Side-chain requirements for a minibinder against a Mucilaginibacter protein

The binder covered a largely helical surface of a Mucilaginibacter protein annotated as viral A-type inclusion protein, a face on which acidic side chains lay among nonpolar ones. All structures and binding effects described here were computed, and none was measured.

Target sequence (possibly one domain of the protein): MKKLLAAAIVSMLFFSCADPQKQEKELLDQVIAKHDSVMAKNEQVERANIQLDTLLKTGVLANNDSTATKLIKGQEEAMEKMEDWMHKFDAENKGKSHDAIMAYLTDQKKQIEAIDKDFDAVITATNNYKKSLIKK

Starting binder, 79 residues: SPAEEEERQFYLTLLAKAVGRLRRLMDPPPERERLLELAERVEGGEASAEEARRAYEAVAAAVERRMAEIRRQMERHNQ

This is the structural model for those sequences.
């Protein structure tokens, strides 16, 4: 009886250990979900970037406004990082071992989370700058 | 007119940003080179607001198609 119960327990543990493709898909799903969330922020930043850059180029904002210039550059850098990440991202992972795929996706998740923080920072800075224009 | 000049500057700004995206996202040289040549003519000349708008729309459409391709590849491999 004890040997039959031990065999059943080992079989259940073995099934859990034998599902690496599910782990890969779940992590890939998390990476793509974070990407989609950041894309909504990207759309907001792109609109603000076009607006501010146009105001500088038409002379409505002073050409020497260093706050506006730094803000526009930071917005562009965040959007460029997002596009570069999307262009380089390998969702297929053909020919890689399970350990290599998990390491890759873990690193990519870290990268998209860092880009998300960059977007949050430029959104906050953009909102603060817009408020400063209204008070003037 | 001041309104036309403002519209012209708006589309030239959009074109410049779309060109930057085109360079980063499109690999095949013939289509990319054709669109870059169009943008260069418009940016370097005395293009009207309408000409700047048409150039922007052409470059932006190519960028949008490329972005849609990338997104489809991500979704297909997520199955």
């Amino acid at each position: 009886m004890k040997k039959l119960l031990a065999a059943a327990i080992v079989s259940m543990l073995f099934f859990s250990c034998a599902d690496p493709q599910k782990q890969e898909k779940e992590l890939l799903d998390q990476v793509i979900a974070k990407h989609d969330s950041v894309m909504a922020k990207n759309e907001q930043v792109e609109r603000a970037n076009i607006q501010l850059d146009t105001l500088l180029k038409t002379g409505v904002l002073a050409n020497n406004d260093s706050t506006a210039t730094k803000l526009i550059k930071g917005q562009e850098e965040a959007m460029e990082k997002m596009e570069d990440w999307m262009h380089k991202f390998d969702a297929e992972n053909k020919g890689k071992s399970h350990d290599a795929i998990m390491a890759y996706l873990t690193d990519q998740k870290k990268q998209i989370e860092a880009i998300d923080k960059d977007f949050d920072a430029v959104i906050t800075a953009t909102n603060n700058y817009k408020k400063s224009l209204i008070k003037k | 007119s001041p309104a036309e000049e403002e519209e012209r500057q708006f589309y030239l700004t959009l074109l410049a940003k779309a060109v930057g995206r085109l360079r980063r996202l499109m690999d095949p040289p013939p289509e990319r080179e054709r669109l870059l040549e169009l943008a260069e003519r418009v940016e370097g000349g005395e293009a009207s607001a309408e000409e700047a708008r048409r150039a922007y729309e052409a470059v932006a459409a190519a960028v949008e198609r490329r972005m849609a391709e990338i997104r489809r590849q991500m979704e297909r491999h997520n199955q």

Each variant was made from, and compared with, the parent sequence, meaning the best design at that point.

1. With R24K, the binder was predicted to grip the target far more loosely. Arg24, in the binder's first helix, had formed salt bridges with target Glu80 and Glu83, whereas the lysine variant could not be placed reliably. Positive charge alone was apparently no substitute for arginine's reach and broad guanidinium group.

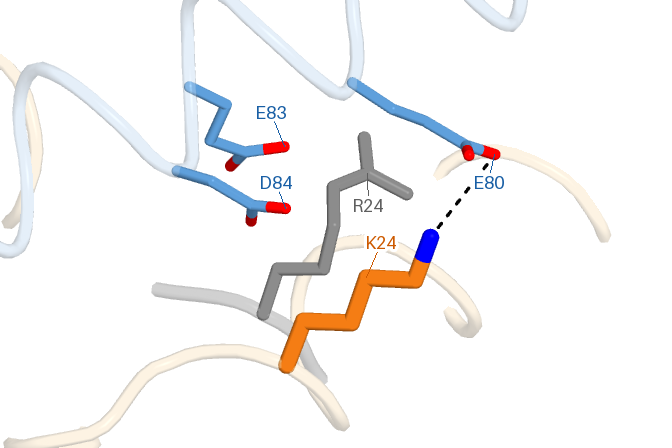
R24K beside target Glu80, Glu83 and Asp84, with the old side chain gray, the new one orange and target residues blue. Here and below, any dashes link polar atoms that lie close in one sampled model; only those that persist from model to model count as bonds in the text.

2. When K17R was introduced, predicted binding weakened. Lys17, also in the first helix, had hydrogen-bonded to target Asn49, rested against Ile50 and paired with Asp53 and Glu76. The variant's pose was uncertain, but the bulkier arginine may have fitted poorly among these partners.

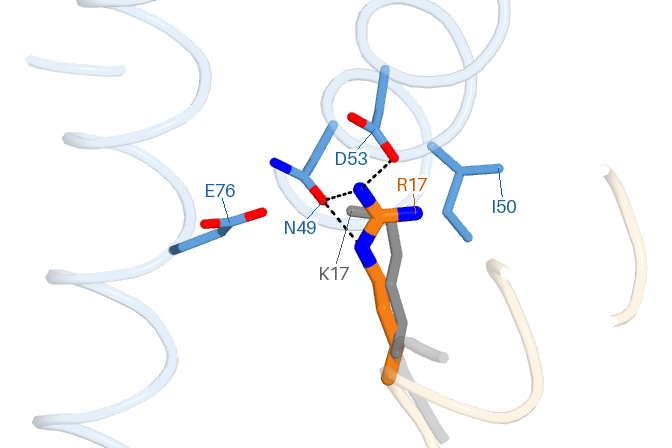
K17R with target Asn49, Ile50, Asp53 and Glu76.

3. The modelled interface of M74N was worse than that of the parent sequence. Met74, in the binder's third helix, had lain against target His35, Trp85 and Phe89. No dependable pose emerged for the variant, whose short, polar asparagine was probably ill suited to these rings.

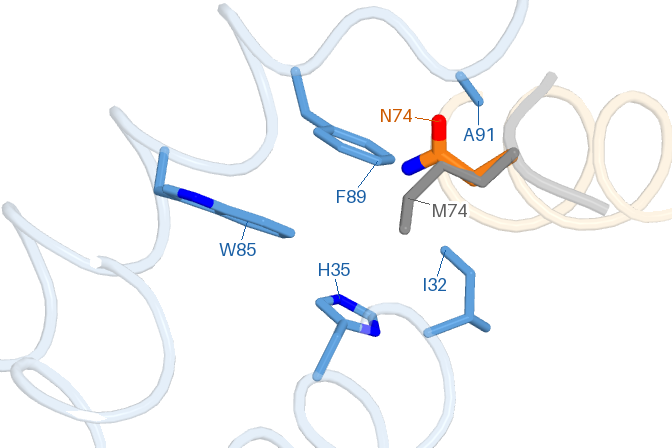
M74N with target Ile32, His35, Trp85 and Phe89.

4. Adding R21Y was expected to make binding much weaker. Arg21, in the first helix, had bridged target Glu46 and Glu83. Tyrosine removed the charge and introduced a rigid ring, but the complex was too uncertain to show which mattered.

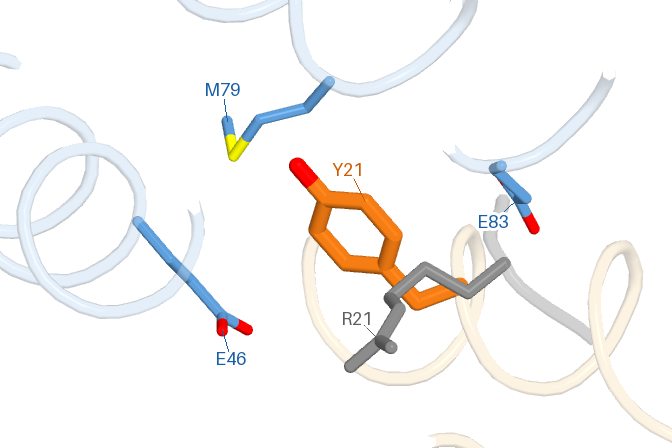
R21Y with target Glu46, Met79 and Glu83.

5. Q79E was likely neutral for predicted binding. Both glutamine and glutamate at the binder's last position only grazed target Lys25, so the added charge seemed to find no firm partner. The edit was not kept.

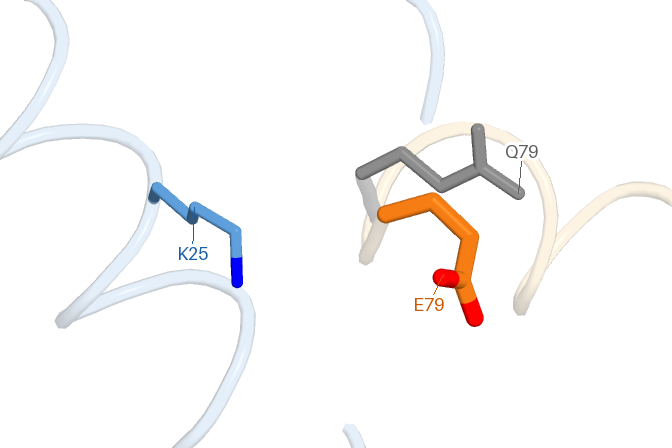
Q79E near target Lys25.

6. Once K17G was made, the computed grip was far looser, and no credible pose remained. Glycine offered nothing in place of lysine's contacts with target Asn49, Ile50, Asp53 and Glu76, and may also have destabilized the helix.

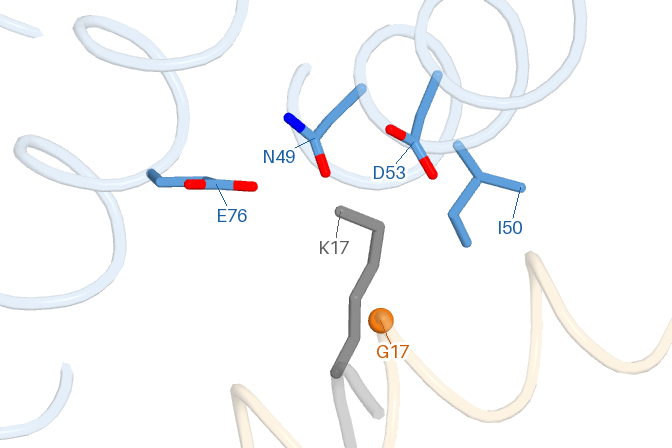
K17G with target Asn49, Ile50, Asp53 and Glu76.

7. Introducing R24N weakened predicted binding. The variant's placement was unresolved, but a short, neutral asparagine could not have reproduced arginine's salt bridges with target Glu80 and Glu83.

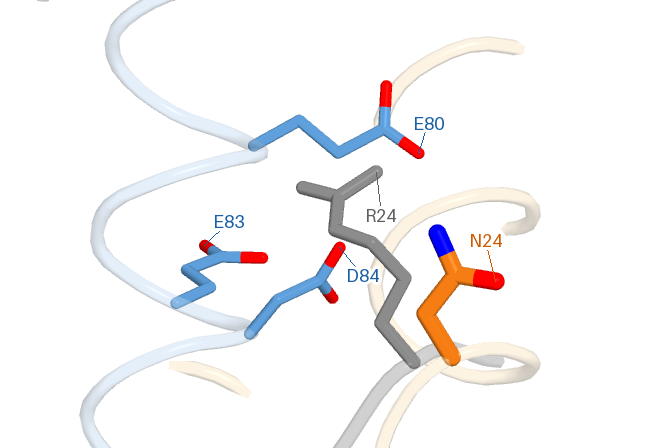
R24N with target Glu80, Glu83 and Asp84.

8. The computed interface of N78F was far better, and the variant became the parent sequence. In the binder's C-terminal tail, Asn78 had touched target Ile32 and made a backbone hydrogen bond to Lys25. Phe78 instead settled against Leu28, Ile101 and Leu105, and covering this nonpolar patch plausibly drove the gain. Elsewhere, binder Asp27 replaced Arg66 as the hydrogen-bond partner of target His87.

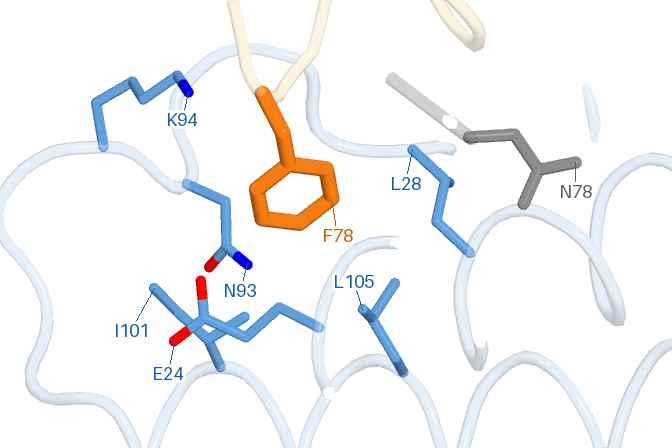
N78F with target Leu28, Ile101 and Leu105, the old binder laid onto the new pose.

9. Adding T13E, M74I and H77L together was predicted to make binding much weaker. Thr13 had only brushed target Asp53 and Lys57. Met74 had contacted Ile32, His35, Trp85 and Phe89, while His77, in the tail, had met Leu28, Ala91 and Asn93 and hydrogen-bonded to the Ala91 backbone. The variant had no reliable pose, and the loss could not be assigned to any one edit.

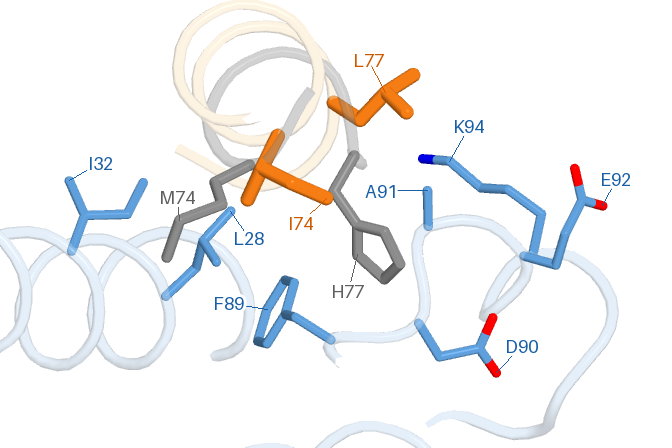
M74I and H77L with target Leu28, Ile32, Phe89 and Ala91, the variant laid onto the earlier design's pose.

10. F78R was predicted to be a large setback. Arginine left target Leu28, Ile101 and Leu105 for contacts like those of the original asparagine, plus a salt bridge with Asp36. Binder Met74 also lost contact with target Ile32 and Trp85. The new ion pair evidently did not repay the lost nonpolar packing.

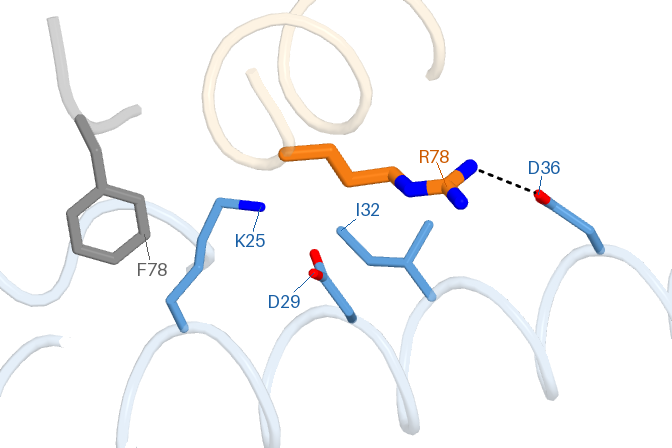
F78R with target Lys25, Ile32 and Asp36, the old binder laid onto the new pose.

11. With R21M, the binder was expected to hold the target about as tightly as before, and the edit was not retained. Methionine gave up the salt bridges with target Glu46 and Glu83 but still lay against Glu83. Together with R21Y, this suggested that a slender, flexible side chain mattered more here than charge.

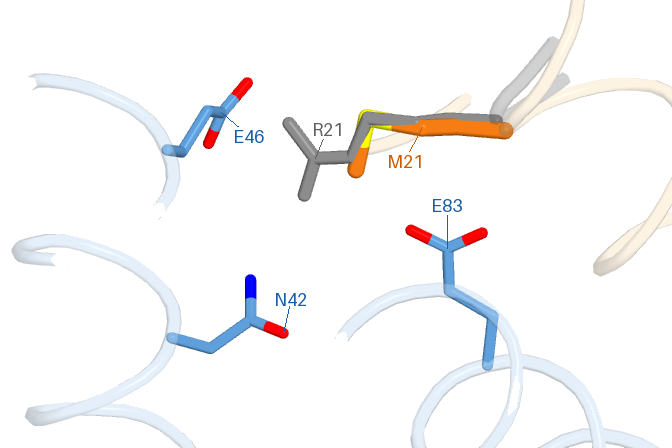
R21M with target Asn42, Glu46 and Glu83.

12. When M67R was introduced, predicted binding improved, and the edit was carried forward. In the third helix, arginine preserved methionine's contacts with target Met39 and Met86 and added a salt bridge with Glu83. Its long aliphatic stem presumably supplied the packing while its tip reached the acid.

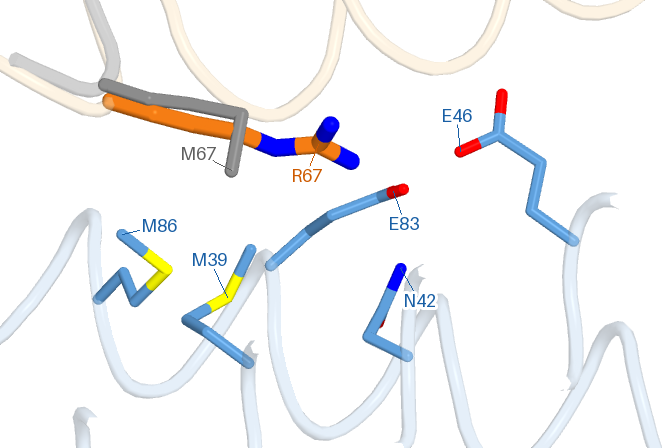
M67R with target Met39, Glu83 and Met86.

13. The predicted interface of R24M was poorer than that of the parent sequence. Methionine lay against target Glu80, Glu83 and Asp84 but lacked arginine's salt bridge with Glu83. Unlike at binder position 21, packing alone appeared insufficient.

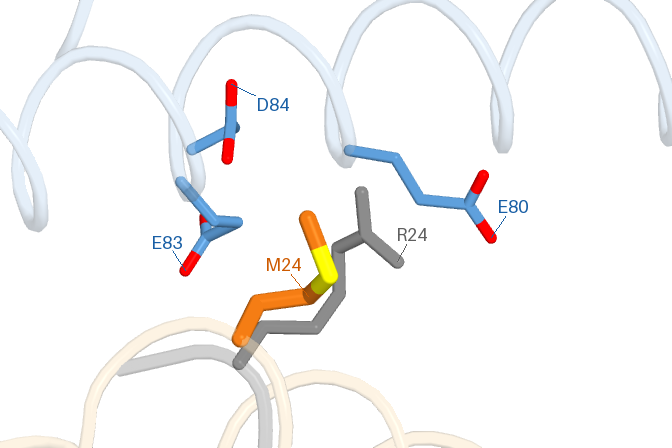
R24M with target Glu80, Glu83 and Asp84.

14. Adding L14V made essentially no difference to computed binding, and leucine was retained. Both side chains reached target Ile50 from the first helix, so the smaller one seemed adequate.

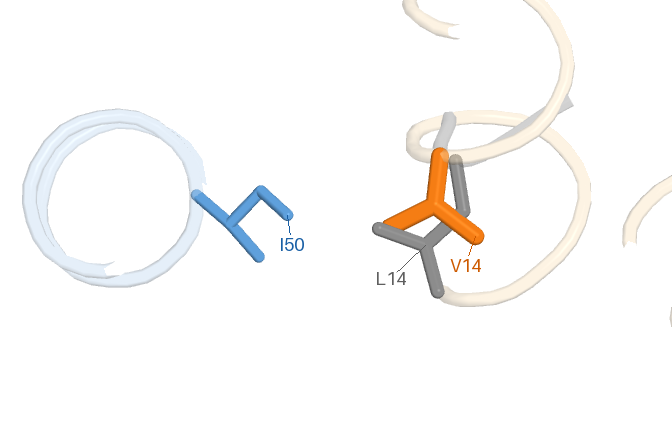
L14V beside target Ile50.

15. P29S was predicted to be an improvement and entered the parent sequence. Neither proline nor serine in this binder loop touched the target consistently, so the contacts did not explain the gain.

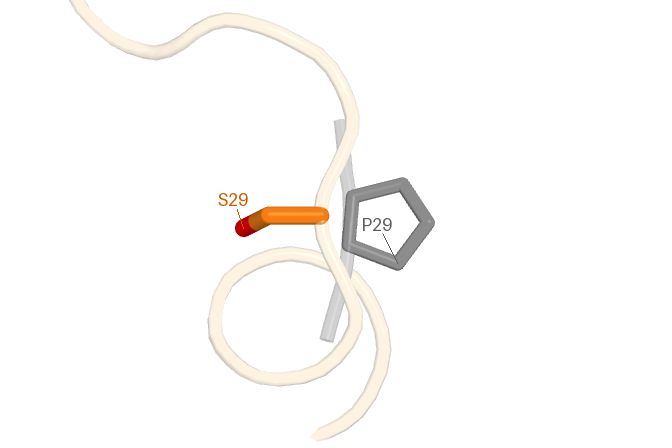
P29S, with no target residue close enough to be drawn.

16. Once R71N was made, the modelled grip loosened greatly. Arg71, in the third helix, had rested on target Ile32, His35 and Asp36, forming a salt bridge with the last. Asparagine merely skimmed His35 and Met86, and binder Arg67 lost contact with Met86. Both length and charge were probably missed.

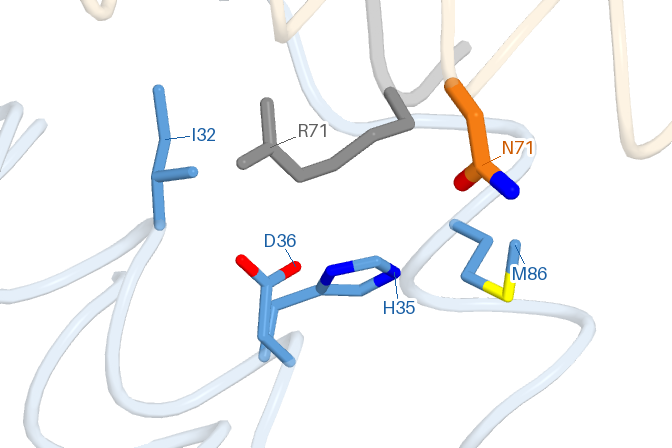
R71N with target Ile32, His35, Asp36 and Met86.

17. Introducing R71Y greatly weakened predicted binding. Tyrosine reached target His35 and Asp36, but traded the salt bridge for a hydrogen bond, while binder Arg67 lost its contacts with Glu83 and Met86. A bulky, neutral donor thus appeared unable to replace arginine.

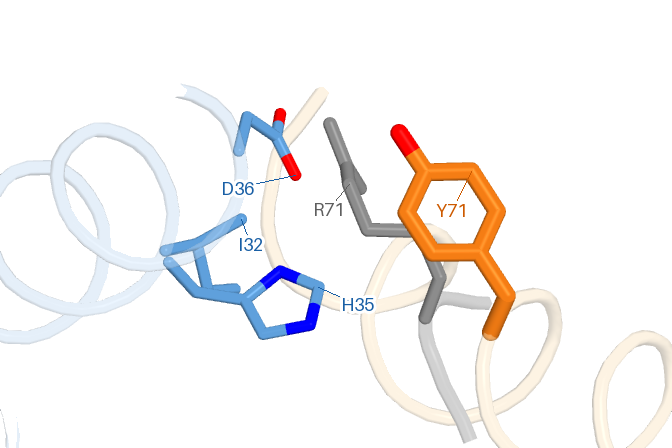
R71Y with target Ile32, His35 and Asp36.

18. The modelled interface of K17F was far worse. Phenylalanine still contacted target Ile50 and Asp53, but the hydrogen bond to Asn49 and both salt bridges disappeared, as did the pairing of binder Arg21 with target Glu46. With the arginine and glycine variants, this pointed to a site suited to a compact charged tip on a flexible chain.

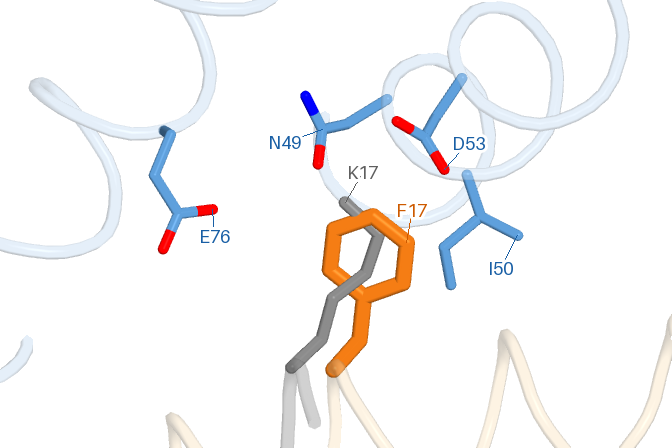
K17F with target Asn49, Ile50, Asp53 and Glu76.

19. Adding G20P, R24N and H77F together was expected to tighten binding, and all three were kept. Pro20, in the first helix, grazed target Glu76 and Glu83, where glycine had made no steady contact. Asn24 exchanged salt bridges with Glu80, Glu83 and Asp84 for a hydrogen bond to Glu83. Phe77 retained histidine's contacts with Leu28, Ala91 and Asn93 and added Phe89, Tyr104 and Leu105. Target Glu76 also switched partners from binder Lys17 to Arg21, which released Glu46. The wider nonpolar contact was a plausible source of the gain, particularly as R24N alone had been unfavorable in the starting design, but no variant isolated it.

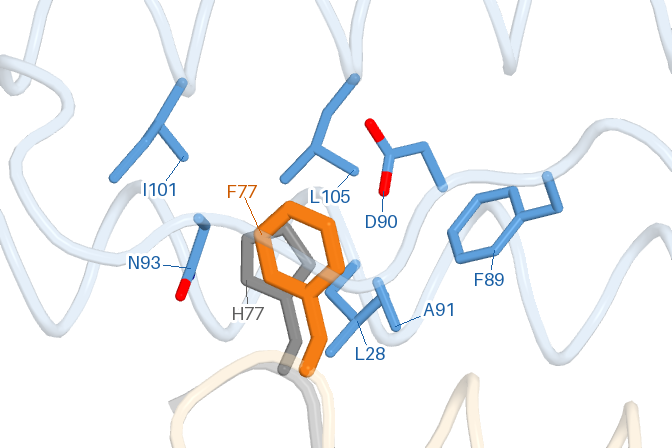
H77F with target Leu28, Phe89, Ala91, Asn93 and Leu105.

This last variant was the best design overall. It carried G20P, R24N, P29S, M67R, H77F and N78F, and was predicted to bind far better than the starting design, with a confidently modelled interface.

Final binder: SPAEEEERQFYLTLLAKAVPRLRNLMDPSPERERLLELAERVEGGEASAEEARRAYEAVAAAVERRRAEIRRQMERFFQ

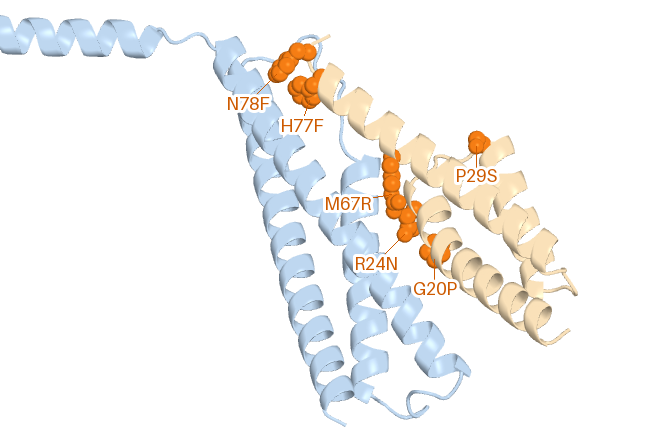
The final complex, with the target pale blue, the binder pale orange and side chains differing from the start as orange spheres.

The predictions favored nonpolar coverage at one end of the site and well-fitted charges along the target's helices. Coverage came from binder Phe78, near target Leu28 and Ile101, and Met74, against His35, Trp85 and Phe89; Phe77 extended it, although it was tested only in combination. The favored charges were binder Lys17, facing target Asn49 and Asp53, and Arg71, facing Asp36. Arginine was also preferred at binder position 67, against target Met39 and Met86, although its salt bridge was absent from the final model. At binder position 24, arginine outperformed every single replacement, and asparagine was retained only alongside other edits. Position 21 accepted arginine or methionine, and position 14 leucine or valine. The predictions argued against asparagine at 74, asparagine or arginine at 78, aromatic rings at 17, 21 and 71, shortened side chains at 17 and 71, and treating lysine and arginine as interchangeable.